Nanobody substitutions against a helix-turn-helix transcriptional regulator from Erysipelotrichaceae

Target sequence, possibly one domain of the protein: MKSPQNVVKGETMNPHEIGVTLRKLRGIRTIKTVAQALGVTESAVANWENGIRIPRDEMKKRIAEYYGVKAGEIFFEE

Starting nanobody: QVQLVETGGGLVQPGGSLRLSCTASGFSGRINLATWYRQAPGKQRELVAVILGRRASTNYTDSVRGRFTISRDNTKNMVYLQMNSLKPEDTAVYYCNVGYTDSWGQGTQVTVSS

Here is the predicted structure of the unmutated complex.
């Protein structure tokens, strides 16, 4: 479900929007750098950023801490 | 279709300040994700600042942390970058981006030179 604005509070954001957010937060860092920091494969990072997979709940917190933002701001409609 | 217009650039001396504005037309609803990027001649476009979520969490590239502040006004569909203590290495074309599309405006030139 993709729309210009989805205001359903608490619902998980769609995989594409999550992926865009993660790619923007990564900036000029390489996928390898992020994967090493998070202890995951480069494929895992790429799959998240391309909207193919959503990180598991435990990993959502670690990703948010790595990028210095709140997990809810990346992964859930507020 | 979202259209982005950056304004507020100019020539400023080292140590000076500028406030950049980004108008997002054709964007409906709340700006949840917004970024500022910059591109200096011969370099890749780099992230400068991010504002994300209802709580407006922010993050910055290390070279601007403490000097630049990203903010937004969802009632006007505007995003801002307040740039203080400017240095020659901040010289670049600055671009905003909002939402989840790969739309870009023409940018606004910032030149820091004595």
């Amino acid at each position: 479900m993709k729309s210009p604005q989805n205001v359903v509070k608490g619902e998980t954001m769609n995989p594409h929007e999550i992926g865009v957010t993660l790619r923007k937060l990564r900036g000029i860092r390489t996928i390898k750098t992020v994967a090493q920091a998070l202890g995951v494969t480069e494929s895992a990072v790429a799959n998240w950023e391309n909207g193919i997979r959503i990180p598991r709940d435990e990993m959502k917190k670690r990703i948010a801490e790595y990028y210095g933002v709140k997990a809810g701001e990346i992964f859930f409609e507020e | 279709q979202v259209q982005l217009v950056e304004t507020g650039g100019g020539l400023v001396q080292p140590g000076g300040s500028l406030r950049l504005s980004c108008t997002a037309s054709g964007f409906s609803g709340r700006i949840n994700l917004a970024t500022w990027y910059r591109q200096a001649p011969g370099k890749q476009r780099e992230l400068v600042a991010v504002i994300l979520g209802r709580r407006a969490s922010t993050n910055y590239t290390d070279s601007v942390r403490g000097r630049f502040t990203i903010s937004r006004d969802n009632t006007k569909n505007m995003v801002y970058l307040q740039m203080n203590s400017l240095k020659p290495e901040d010289t670049a074309v600055y671009y905003c981006n909002v939402g989840y599309t790969d739309s870009w405006g023409q940018g606004t030139q910032v030149t820091v030179s004595s």

The site spans the target's helical stretch from H16 to L25, nearby M13, and the C-terminal region from Y67 to E78. Initially, binder L33, V50 and Y100 lie against the first stretch, S57 and R54 meet the C-terminal region, and L52 bridges the two. Numbering is sequential along each chain, not by an antibody scheme. Every structure and binding outcome here is a computational prediction, not a measurement. Each step is compared with the working design, the best so far.

1. L52Q with Y100F is predicted to weaken binding sharply. Binder L52 normally rests on target T21, V69 and E73, and Y100 on target M13, E17 and V20. The variant has no reliable pose, so the more polar glutamine and the missing hydroxyl both remain suspects.

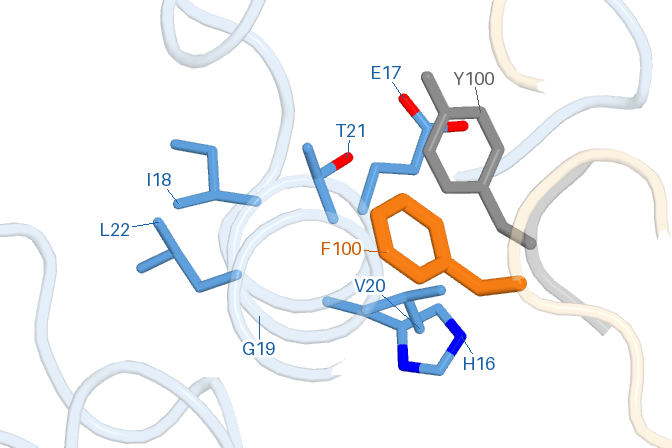
Y100F overlaid on the earlier pose near target E17, V20 and T21, with the old side chain gray, the new one orange and target residues blue. Dashes in these pictures mark polar contacts in a single prediction; some don't hold up in repeat predictions, and the text doesn't count them.

2. S28A plus L33Y ranks far lower. Binder S28 has no consistent contact, while L33 sits against target T21 and K24. A tyrosine ring may be too large there, but the model cannot place this variant with confidence.

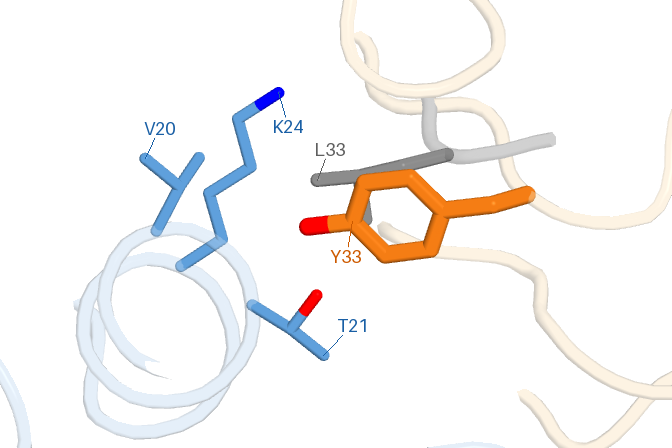
L33Y beside target V20, T21 and K24.

3. V50M and L52Y together are expected to hurt badly. Binder V50 touches target L25, close to where L52 packs on T21 and V69. Enlarging both could crowd this hydrophobic patch, although no dependable pose confirms it.

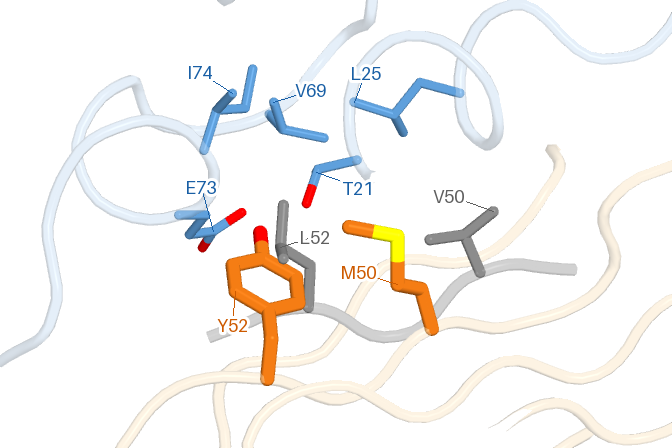
L52Y and V50M with target T21, L25, V69 and E73.

4. S57D with Y100A is predicted to be very damaging. Binder S57 packs on target V69 and hydrogen-bonds to E73, a carboxylate likely to repel aspartate. Alanine also removes the ring covering target M13, E17 and V20. Either could explain why the pose becomes uncertain.

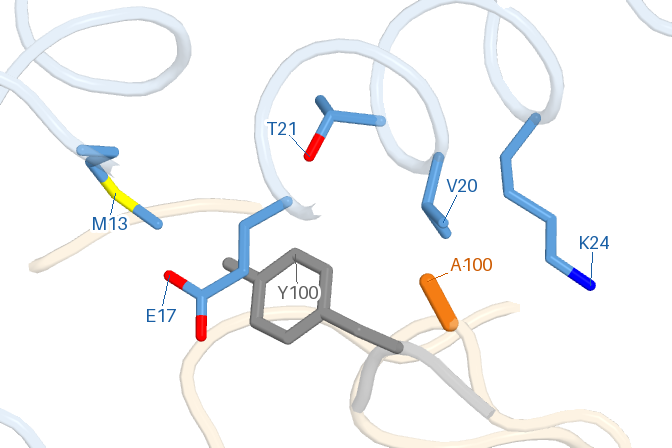
Y100A overlaid on the earlier pose near target M13, E17 and V20.

5. R30Q plus N32D is predicted to destabilize the complex greatly. In CDR1, R30 only grazes target E78, and N32 grazes target M13 and E73. No trustworthy pose emerges, but removing a positive charge and adding a negative one plausibly suits these glutamates poorly.

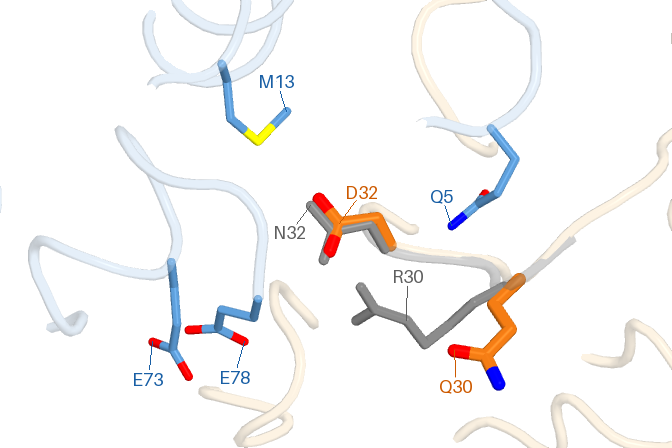
N32D and R30Q overlaid on the earlier pose near target M13, E73 and E78.

6. R30K with Y100L ranks lower. Lysine preserves the charge near target E78, while leucine replaces the broad ring on target M13, E17 and V20. The ring seems the larger loss, though the placement is unreliable and neither substitution is isolated.

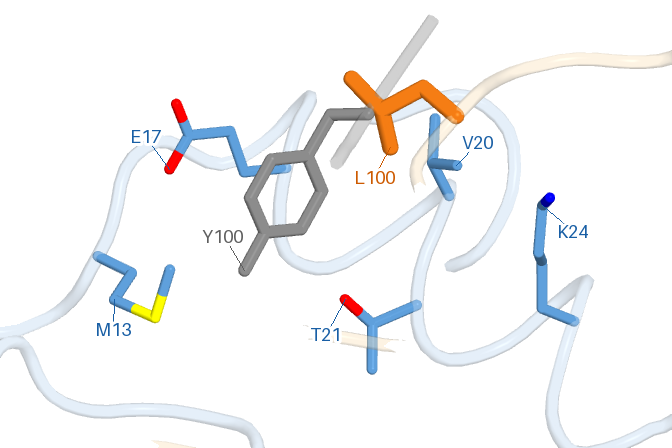
Y100L with target M13, E17 and V20.

7. N32Y and S57Y are predicted to be tolerated, leaving the rank about the same. Binder Y32 packs on target M13 and hydrogen-bonds to the E73 backbone. Y57 keeps target V69, adds L25, and trades serine's bond to E73 for one to the Y67 backbone. Binder N59 loses its own bond to that backbone and V50 leaves target L25, so gains and losses may cancel. The starting sequence remains the working design.

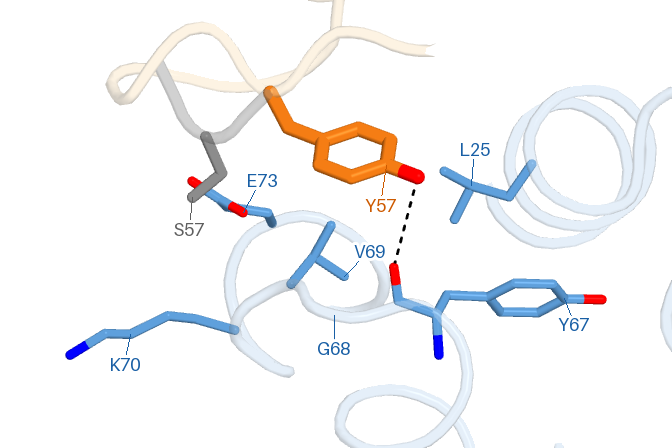
S57Y among target L25, Y67, V69 and E73.

8. N32R with A56P is predicted to strengthen binding. Where asparagine made only glancing contact, binder R32 packs on target M13 and E78, forms a salt bridge with E78, and hydrogen-bonds to the backbones of G72, E73 and F76. Arginine's several donors suit the carbonyls exposed at a helix end. Binder P56, like alanine, only brushes target E73, but may stiffen CDR2, and neighboring S57 gains a backbone bond to E73. The credit cannot be divided, and both substitutions carry forward.

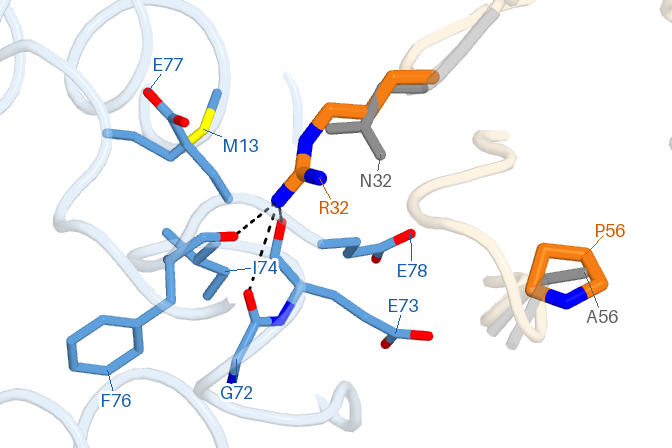
N32R and A56P near target M13, G72, E73, F76 and E78.

9. S57V alone ranks far higher. Valine keeps the packing on target V69 but gives up serine's hydrogen bonds to E73. Binder R55 now forms a salt bridge with that glutamate and L52 picks up target L25, while V50 and N59 lose contacts. A compact nonpolar group probably suits V69, with arginine taking over as the partner for E73. V57 joins the working design.

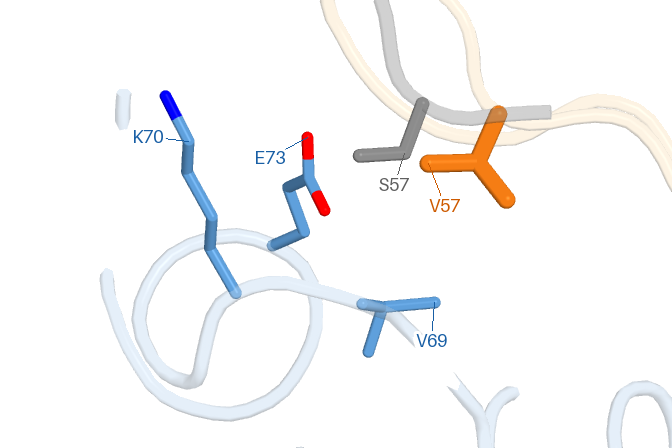
S57V beside target V69, K70 and E73.

10. G53Y plus R54K is predicted to weaken binding greatly. Binder Y53 adds packing on target E73 and E78, which glycine hardly reached. However, K54 retains none of arginine's packing, backbone bond or salt bridge with target E78, and binder V57 slips from target V69 to L25. The added ring may displace the loop, or lysine may be a poor stand-in.

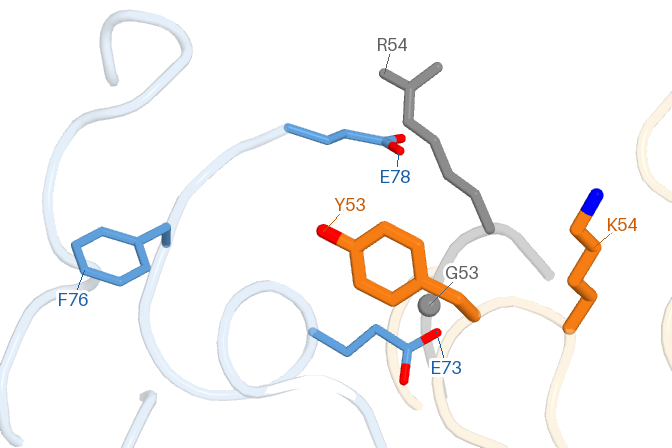
G53Y and R54K near target E73, F76 and E78.

11. Y100R on its own is predicted to be highly damaging. The binder's tyrosine covers target M13, E17 and V20, with a backbone hydrogen bond to H16, whereas the arginine variant finds no convincing pose. Although E17 offers an opposite charge, this surface appears to favor a flat ring.

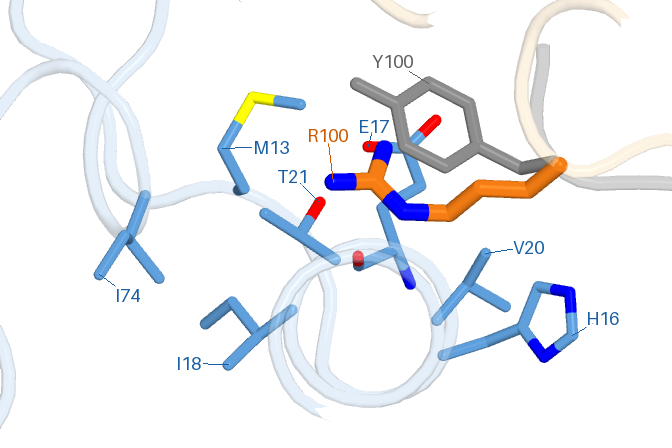
Y100R overlaid on the earlier pose near target M13, H16, E17 and V20.

12. G99L is expected to hurt considerably. In CDR3, glycine lightly touches target V20 and K24, while leucine makes a backbone hydrogen bond to K24 and no side-chain packing. These contacts do not explain the drop. Perhaps the loop needs glycine's backbone freedom.

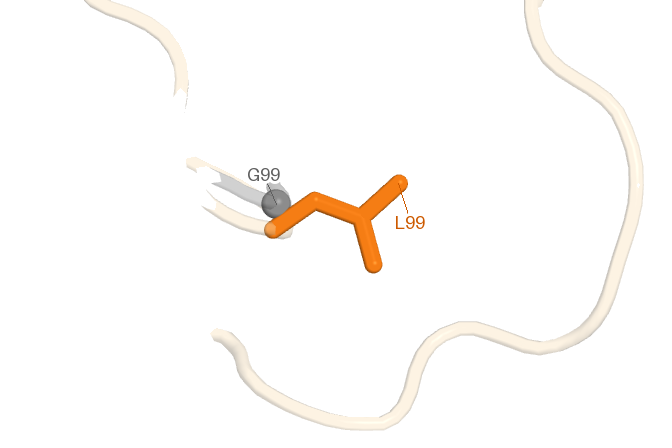
G99L, with no target residue close enough to be drawn.

13. L52F with G53N ranks much lower. Binder F52 keeps leucine's contacts with target T21, L25 and E73, and N53 adds packing and a hydrogen bond to the E73 backbone. But the pose shifts, and binder R32 loses target M13 and its bonds to the G72 and E73 backbones. Extra bulk in CDR2 seems to come at that arginine's expense.

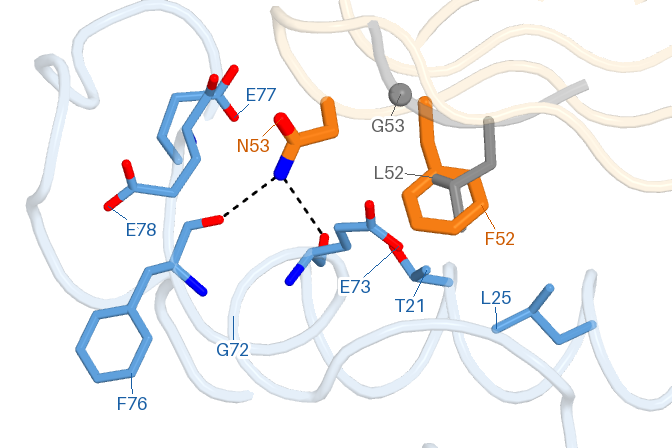
L52F and G53N with target T21, L25, G72 and E73.

14. V57I plus Y100R is predicted to destabilize the complex severely. Isoleucine enlarges the side chain facing target V69, and arginine again replaces the ring on target M13, E17 and V20. The pose is unresolved, and since Y100R alone does similar harm, this says little about isoleucine.

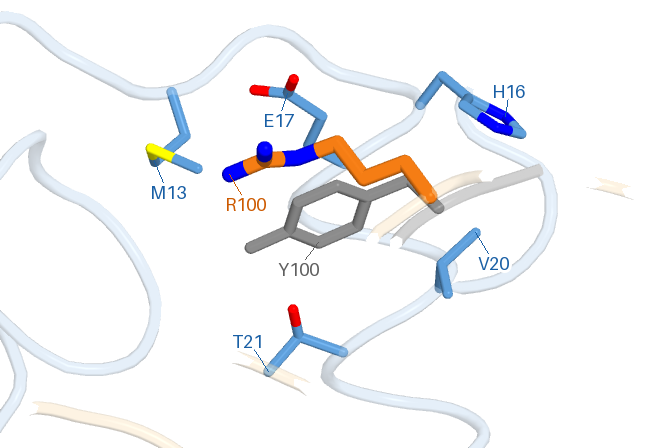
Y100R overlaid on the earlier pose beside target M13, E17 and V20.

15. S28Y with V50I is predicted to be advantageous. Binder position 28 has no stable contact before or after. At position 50, valine only skims target K24, while isoleucine packs on both K24 and L25. Its extra carbon plausibly fills a small gap, though an indirect effect of Y28 cannot be excluded. Both enter the working design.

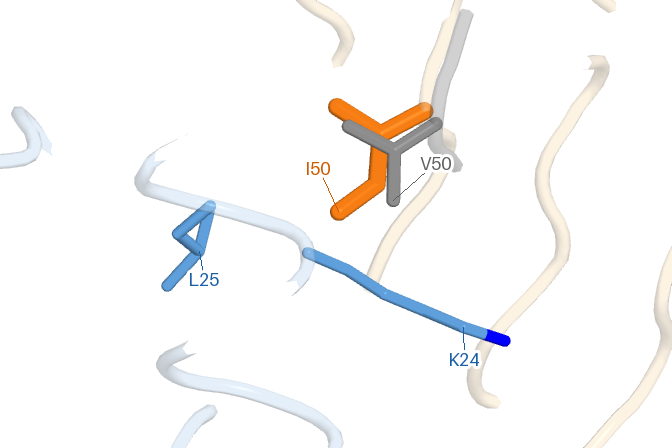
V50I against target K24 and L25.

16. R32N and L52K rank far lower. The reversion removes the arginine bonded to the backbones of target G72, E73 and F76, and lysine puts a charge where leucine packs on target T21, L25 and E73. Both look costly, but there is no credible pose to inspect.

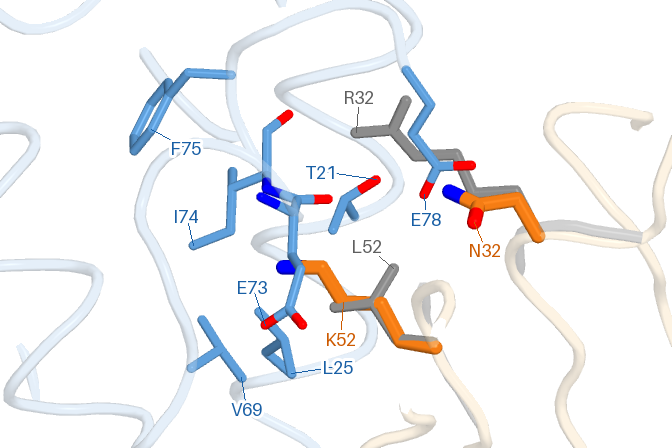
R32N and L52K overlaid on the earlier pose near target T21, L25, E73 and E78.

17. L33Q with R54K is predicted to weaken binding substantially. Binder Q33 hydrogen-bonds to target T21 and K24, but loses leucine's packing on T21, and binder T35 loses its bond to K24. K54 still touches target E78, yet sits near the like charge of target K9. Lost nonpolar packing and repulsion may both contribute.

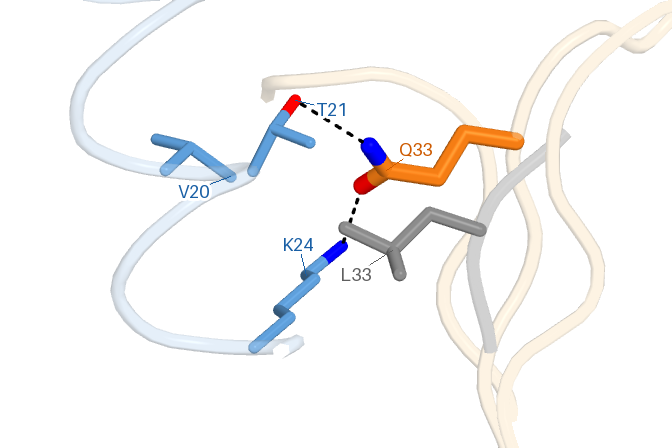
L33Q beside target V20, T21 and K24.

The best design overall comes from step 15 and carries S28Y, N32R, V50I, A56P and S57V. It ranks far higher than the start, with a confidently predicted interface.

Final nanobody: QVQLVETGGGLVQPGGSLRLSCTASGFYGRIRLATWYRQAPGKQRELVAIILGRRPVTNYTDSVRGRFTISRDNTKNMVYLQMNSLKPEDTAVYYCNVGYTDSWGQGTQVTVSS

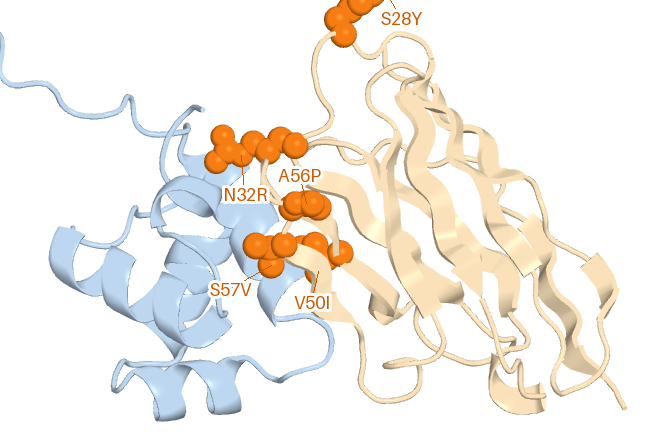
The final complex, with the target pale blue, the binder pale orange and side chains that differ from the start as orange spheres.

For this target, the predictions favor modestly sized aliphatic side chains at binder positions 33, 50, 52 and 57, covering target T21, K24, L25 and V69. Binder T35, N97 and the G99 backbone supply hydrogen bonds to target K24. At the acidic C-terminal region, the models favor arginines: binder R32 for the backbone of G72, E73 and F76, R55 for E73, and R54 against E78. In CDR3, they favor tyrosine at 100, over target M13, E17 and V20, with glycine at 99.

The clearest things to avoid are Y100R and G99L, each predicted to be damaging alone. Paired substitutions also caution against aromatic or polar replacements at binder positions 33 and 52, side chains at 53, lysine at 54, and negative charge facing target E73. Extra hydrogen bonds do not guarantee a higher rank, so check what existing packing each one displaces.